Scientist: The target is an S1 motif domain-containing protein from a Bacteroidota bacterium: MKNTANETYTGRVIFYNKNKGFGGISHAELGDVFLHQSKMGDIYKVAHKNDLVSFEAIPSTRKHGVFEAINVKFIENENLNIIINAFAQKENMKGKVLTMNAGGLLLDVLGIEVFLPKSEVDVYEFNSYSIFLGKELEFKIIGIDERSIIASRKVVLEEEENAIKKSHQESVGINKVVS

The starting nanobody, numbered sequentially along its chain, is: QVQLQESGGGLVMTGGSLRLSCAVSGRTSDIFQLAWFRQAPGKEREFVSGMFIPFGAKYSADSVKDRFTISRDKTKNTVYLQMNSLKPEDTAVYYCAALRSRFISDPNNYEDYDYWGQGTQVTVSS

A model of the two together, with the target as the first chain:
């Protein structure tokens, strides 16, 4: 086992299961380092794929030859920044539907999980949402909470409908009677 | 409660740089977002740059994203705005703001932010 005392390392998060509160950090020398939510500090409730992190490493109590991260600090995630900027700018984004749960669809956006609630998929409800699995959808980010990035396709569809209605109203207005 | 105090404003020539500081004190462990806003005379307060604390993500208004950088020093409980390549249109009072809500629906809406500093004047001259 490599002696890691008093050293700080930098690595990338390769996965994180937010429901179970654990993931992994890839490091060239240490290999895959175990990441538990209890080591991420009070303000980082969720890690994301490609998070650049600094950490100290200790031998795992679970498995010989494996390290665990402690004192984890989050530095940067360019893909997460892109998503958050799109949210702030109210820009449309696209993402593929990877899976679903009882509440809605789970999208992959630049490797980041984004939640699309059933109520935000369309202006109308569906009997089954499995028809969307594997499809690429267009949506906006409409909210962020401490655990989730939340999308709406409904708002994009409403914008398209309003644009069509406005174009029709302008066409009707152009047909003024000349007297 | 949270208290915010800006500093670092002043007069600077076009093309110059300034770094604004915002000292954050009080109950800071549940702050969800930190942001800089600015207000020019006769205009509405507008978003400049922000940091979403739970994810560590940073974002900026399009007009400044290549020139301004938000950062945070946790050990000093201080938020910074590094402003480079300043232009006369950057002239404004700059405000630091904090949001405690566990859900953010519009990060640009100044009415949603819970805590505000007093502001620091930045003047960019030709």
């Amino acid at each position: 086992m490599k002696n890691t005392a008093n050293e700080t390392y930098t690595g990338r998060v390769i996965f994180y299961n937010k429901n179970k509160g654990f993931g992994g950090i890839s490091h060239a020398e240490l290999g895959d380092v175990f990441l538990h939510q209890s080591k991420m500090g009070d303000i980082y409730k969720v890690a994301h794929k490609n998070d650049l992190v600094s950490f100290e490493a200790i031998p795992s109590t679970r498995k010989h030859g494996v390290f665990e991260a402690i004192n984890v600090k989050f530095i940067e995630n360019e893909n997460l920044n892109i998503i958050i900027n799109a949210f702030a700018q109210k820009e449309n984004m696209k993402g593929k539907v990877l899976t679903m749960n009882a509440g809605g669809l789970l999208l992959d956006v630049l490797g980041i999980e984004v939640f699309l609630p059933k109520s935000e998929v369309d202006v109308y409800e569906f009997n089954s949402y499995s028809i969307f699995l594997g499809k690429e959808l267009e949506f906006k980010i409409i909210g962020i909470d401490e655990r989730s990035i939340i999308a709406s396709r409904k708002v994009v569809l409403e914008e398209e409908e309003n644009a069509i209605k406005k174009s029709h109203q302008e066409s009707v207005g152009i047909n003024k009677v000349v007297s | 409660q949270v208290q915010l105090q800006e500093s670092g404003g002043g007069l600077v020539m076009t093309g110059g740089s300034l770094r604004l500081s915002c000292a954050v004190s009080g109950r800071t462990s549940d702050i969800f977002q930190l942001a800089w806003f600015r207000q020019a005379p006769g205009k509405e307060r507008e978003f400049v740059s922000g940091m979403f604390i739970p994810f560590g993500a940073k974002y900026s208004a399009d007009s400044v994203k290549d020139r301004f950088t938000i950062s945070r020093d946790k050990t000093k409980n201080t938020v910074y705005l590094q402003m480079n390549s300043l232009k006369p249109e950057d002239t404004a009072v700059y405000y630091c703001a904090a949001l405690r809500s566990r859900f953010i629906s519009d990060p640009n809406n100044y009415e949603d932010y819970d805590y505000w500093g007093q502001g620091t004047q930045v003047t960019v001259s030709s």

Colleague: The structures and the effects of every substitution come from computational predictions, not measurements.

Scientist: Does P107K in the binder's CDR3 leave binding unchanged?

Colleague: No, predicted binding drops sharply. The proline rests against target F87 and A88, and with lysine the binder has no reliable placement. A long, charged side chain probably suits that nonpolar patch poorly.

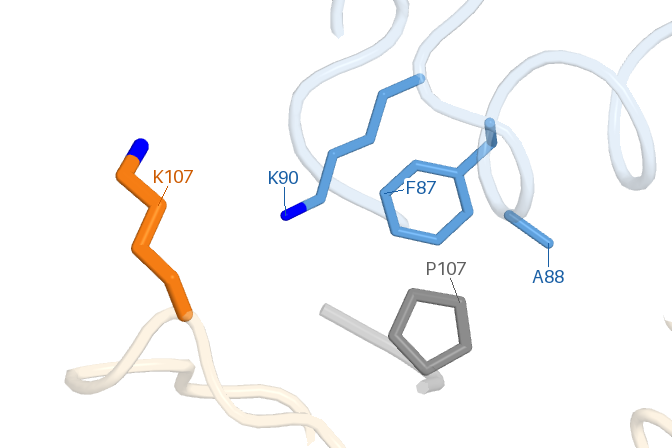
P107K overlaid on the earlier pose, with the old side chain gray, the new one orange and target F87, A88 and K90 blue. These views use one predicted model apiece and draw its polar contacts as dashes; only those that persist from model to model count as bonds in the text.

Scientist: Does F32I+P107Y hurt or help?

Colleague: It hurts badly in the prediction. Binder F32 normally meets target D145 and E146, but this mutant finds no convincing pose. Losing the compact proline again is a plausible cause, though F32I may contribute.

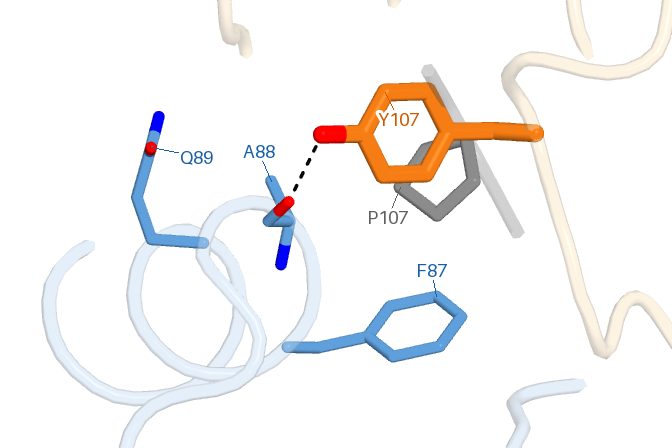
P107Y with target F87, A88 and Q89.

Scientist: Relative to the start, would F103A raise or lower binding?

Colleague: It is expected to lower it. The ring lies against target G143 and I144, whereas alanine touches D145 instead, and binder R102 loses its salt bridge to target E146. A methyl group seems too small to cover this strand.

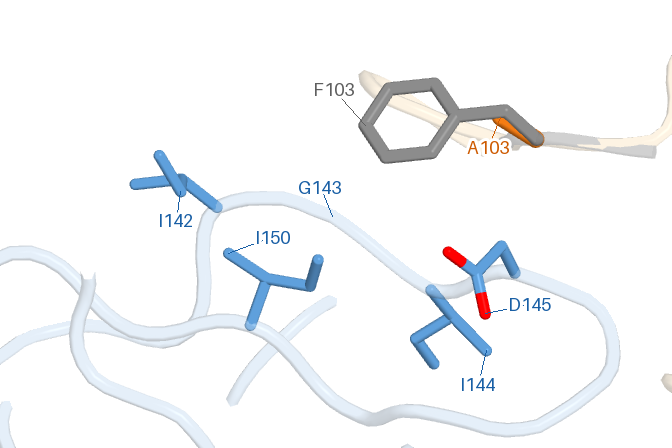
F103A with target G143, I144 and D145.

Scientist: If F52I+F55W were built, would it beat the starting design?

Colleague: Yes, the prediction favors it, and both CDR2 substitutions carry forward. Binder I52 keeps the contact with target I144 and adds I84. W55 retains target H48, I144 and I149, trading E146, R147 and S148 for L80. Broader hydrophobic packing may explain the gain, but neither substitution can claim it alone.

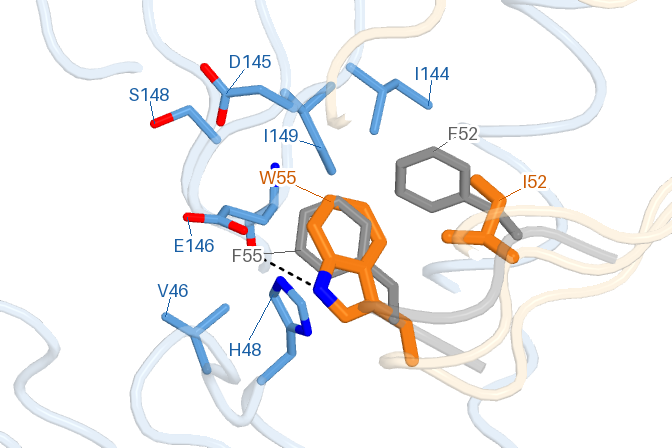
F52I+F55W with target V46, H48, I144 and I149.

Scientist: Say we add W55N+I104F. Gain, loss or no real change?

Colleague: A large predicted loss, with no dependable pose. Asparagine gives up the broad ring that meets target H48, L80, I144 and I149. Binder I104 touches target F87 and shares a backbone hydrogen bond with I144, an arrangement that phenylalanine might crowd.

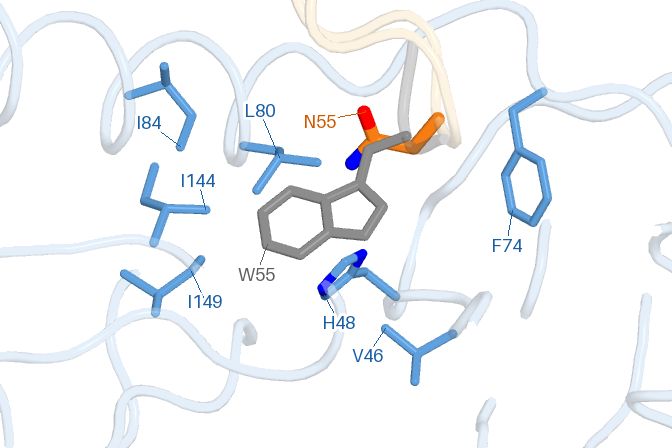
W55N overlaid on the earlier pose, with target H48, L80, I144 and I149.

Scientist: Would N108T disrupt binding?

Colleague: No, it enhances predicted binding and joins the best design so far. Asparagine hydrogen-bonds to the backbone of target A88, while threonine nestles against that residue. A compact side chain may fit this helix end better, even without the bond.

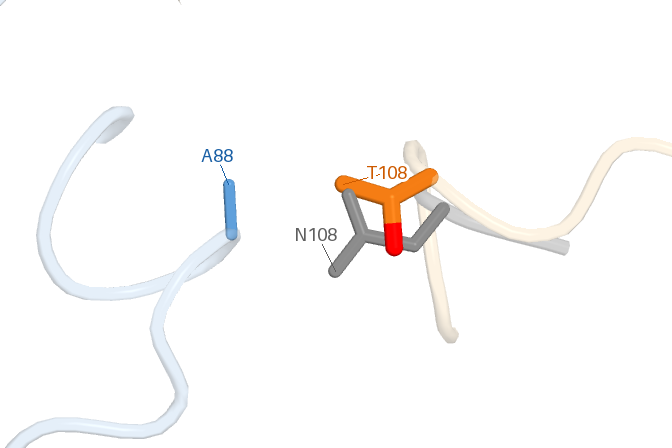
N108T with target A88.

Scientist: Does D106E+P107K leave binding as it is?

Colleague: No, computed binding falls steeply, and the pose becomes uncertain. Binder D106 forms a salt bridge with target K90, beside the proline's contacts with F87 and A88. Glutamate keeps the charge, so suspicion falls on P107K, which is already damaging alone.

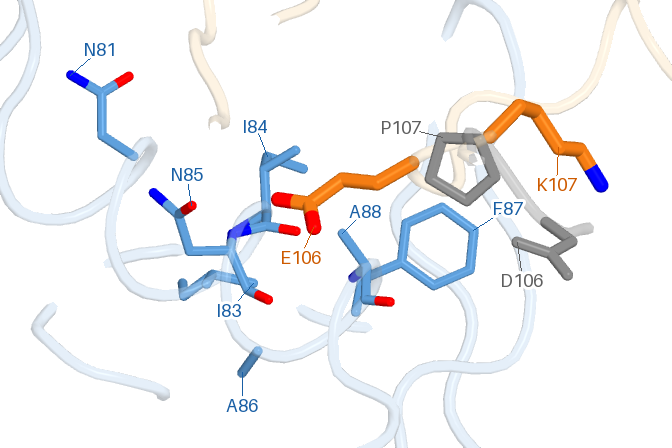
D106E+P107K overlaid on the earlier pose, with target I84, N85, F87 and A88.

Scientist: Tell me whether I52L+I104L helps or hurts.

Colleague: It is predicted to hurt. Binder L52 loses target I84. L104 keeps target F87 and the backbone bond to I144, but no longer packs against I144. Leucine is about as hydrophobic as isoleucine, so side-chain shape probably matters at one or both positions.

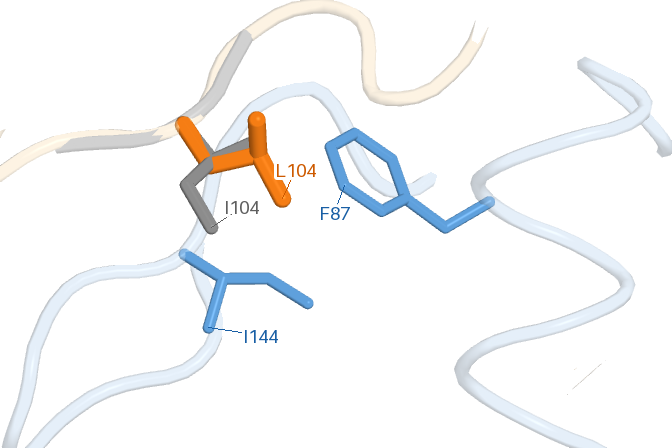
I104L with target F87 and I144.

Scientist: Against the best design so far, would F32W+F103H raise or lower binding?

Colleague: Neither; predicted binding is about the same, and the pair is not kept. Binder F32 touches target I144, D145 and E146, while W32 meets only E146. H103 just grazes target I144 and D145, where phenylalanine packs closely. The contacts don't explain why this costs so little.

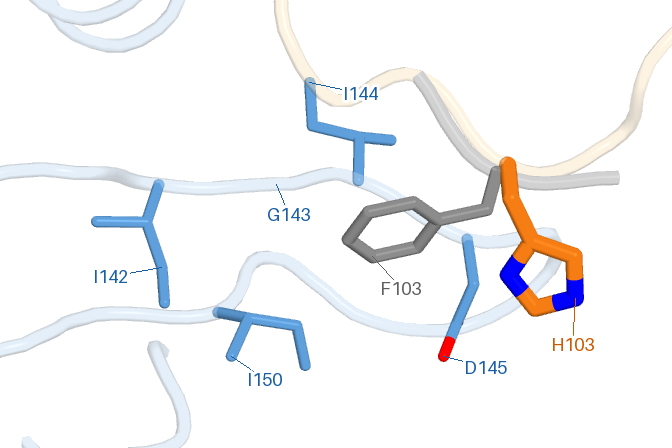
F103H with target G143, I144 and D145.

Scientist: Would an F32Y mutant beat the best design so far?

Colleague: Probably not; they are predicted to be even, so F32 stays. Tyrosine gains a hydrogen bond to target E146 but gives up packing against I144 and D145, and those changes may cancel.

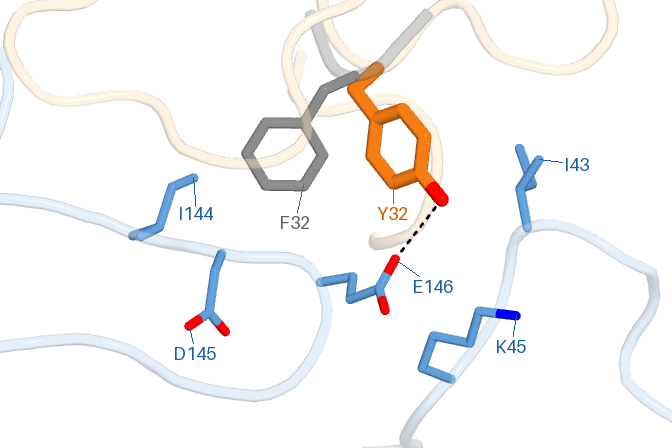
F32Y with target I144, D145 and E146.

Scientist: Suppose we introduce P54D+I104G. Gain, loss or little change?

Colleague: A large computed loss, leaving no trustworthy pose. Glycine removes the side chain that meets target F87 and I144, and may loosen the backbone pairing. Binder P54 only brushes target I43 and Y44, but aspartate adds charge and flexibility, so either substitution could be responsible.

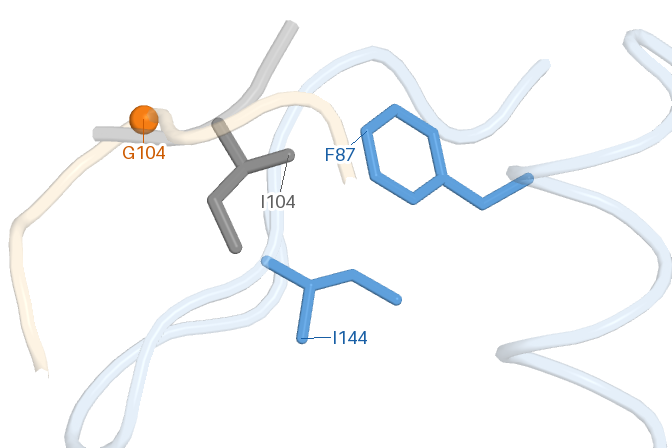
I104G with target F87 and I144.

Scientist: Would F32L+G56N disrupt binding?

Colleague: No, modelled binding improves, and both are carried forward. Binder L32 keeps target D145 and E146 while releasing I144. G56 hardly reaches target N81, whereas N56 lies against K45. Binder T28 and I53 also engage target Y44, and the backbone of binder P54 hydrogen-bonds to target K45. The pair may seat the binder better against that loop.

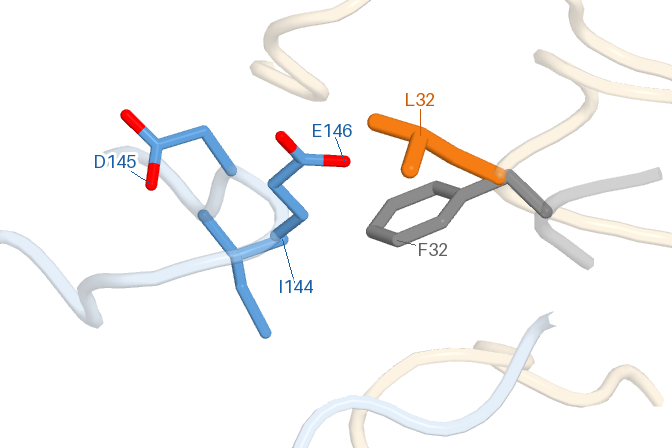
F32L with target I144, D145 and E146.

Scientist: Is binding unchanged by P54K?

Colleague: No, it is predicted to fall a long way. The proline now makes backbone hydrogen bonds with target K45 and V46 and sits against V46 and E146. Lysine keeps only E146, and the binder also loses contacts with target Y44 and H48. Proline's rigid ring probably helps hold CDR2 in shape.

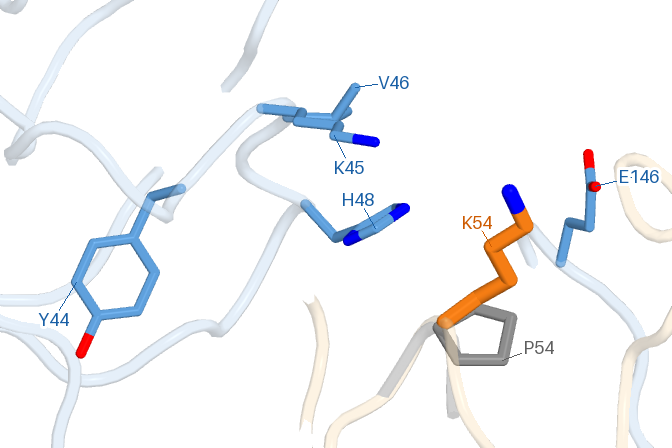
P54K with target Y44, K45, V46, H48 and E146.

Scientist: Does S29N+P54H help or hurt?

Colleague: It hurts predicted binding. Binder S29 skims target Y44, while N29 gains a backbone hydrogen bond to K45. H54 bonds to the backbone of target D145 but abandons K45 and V46, and binder R72 loses its salt bridge with target D42. The new bonds apparently cannot replace the old fit.

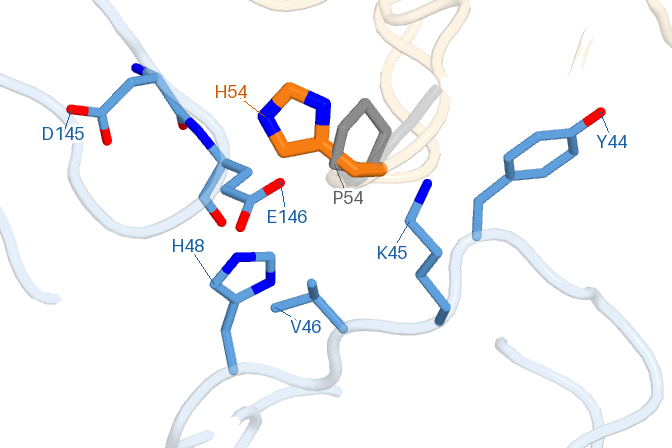
P54H with target K45, V46, D145 and E146.

Scientist: Should I expect I52L+T108V to raise or lower binding?

Colleague: Lower it, according to the prediction. Binder V108 sits closer against target A88 than threonine now does, but L52 scarcely reaches target I84 and I144. This second setback involving leucine suggests that isoleucine spans them better, though neither mutant isolates it.

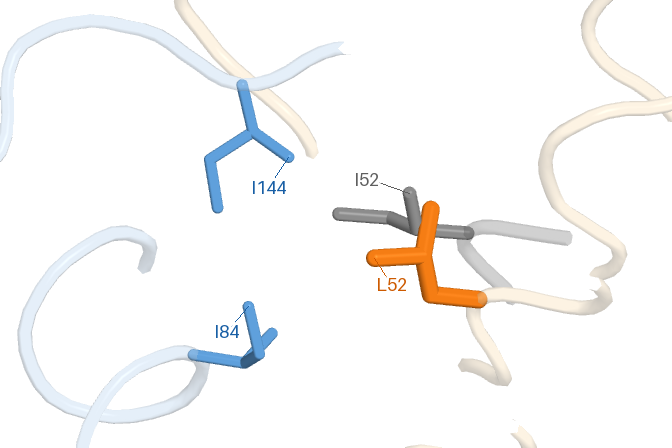
I52L with target I84 and I144.

Scientist: Assuming S29A+Y59F were built, would it beat the best design so far?

Colleague: Probably not; they are modelled as about even, so neither is kept. Binder A29 loses a faint contact with target Y44, and F59 keeps tyrosine's contacts with target I84, N85 and A88, so the hydroxyl looks dispensable. Other contacts with target Y44 and V46 go, perhaps offset by new ones from binder W55.

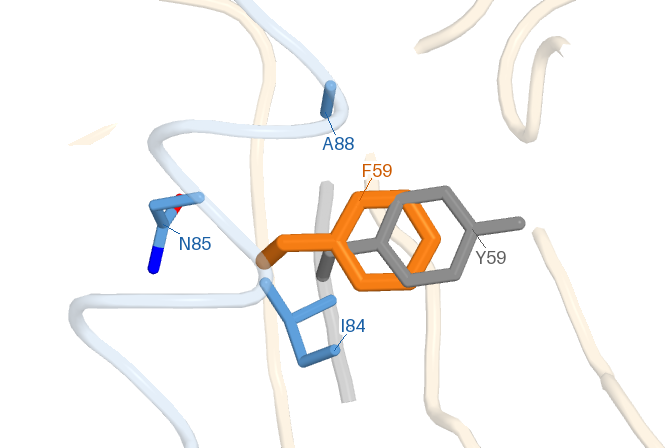
Y59F with target I84, N85 and A88.

Scientist: Say we engineer in Y59W. Gain, loss or no real change?

Colleague: A predicted loss. Tryptophan keeps target I84 and A88 but loses N85, and binder contacts with target Y44 and V46 drop away. Since phenylalanine is tolerated, the larger ring may fit this helix less well.

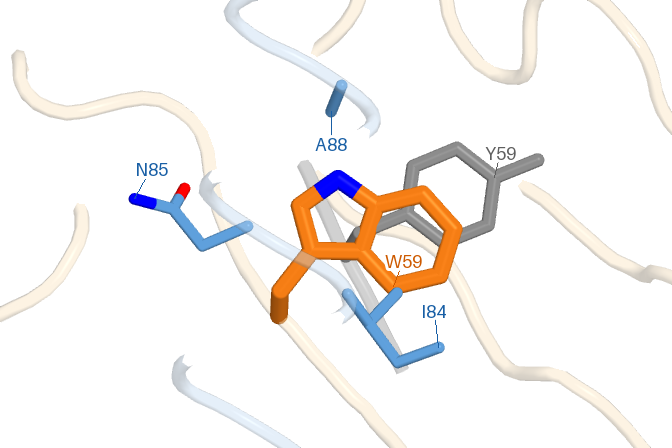
Y59W with target I84, N85 and A88.

Scientist: Which design is best overall?

Colleague: The one carrying F32L+F52I+F55W+G56N+N108T, which has a confidently modelled interface and is predicted to bind far better than the start: QVQLQESGGGLVMTGGSLRLSCAVSGRTSDILQLAWFRQAPGKEREFVSGMIIPWNAKYSADSVKDRFTISRDKTKNTVYLQMNSLKPEDTAVYYCAALRSRFISDPTNYEDYDYWGQGTQVTVSS

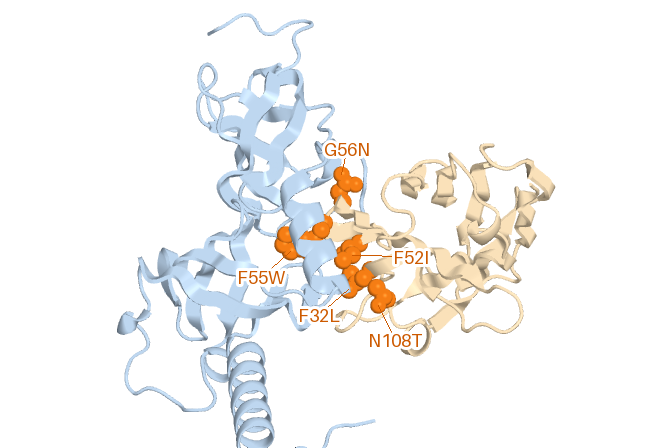
The final complex, with the target pale blue, the binder pale orange and the substituted side chains as orange spheres.

Scientist: What does this target want from a binder?

Colleague: The predictions favor well-fitted hydrophobic side chains against the target's helix from L80 to A88 and its strand around I144. On the binder, that means isoleucine at 52 and 104, tryptophan at 55, tyrosine or phenylalanine at 59, and a ring at 103. They also favor proline at 54 and 107, and threonine at 108. Binder position 32 is more tolerant, and leucine there together with N56 brings added contact with target Y44 and K45.

They argue against replacing either proline, especially with lysine, shrinking 103 to alanine or enlarging 59 to tryptophan. Leucine at 52, asparagine at 55 and replacements at 104 also look unfavorable, although that evidence comes only from paired substitutions.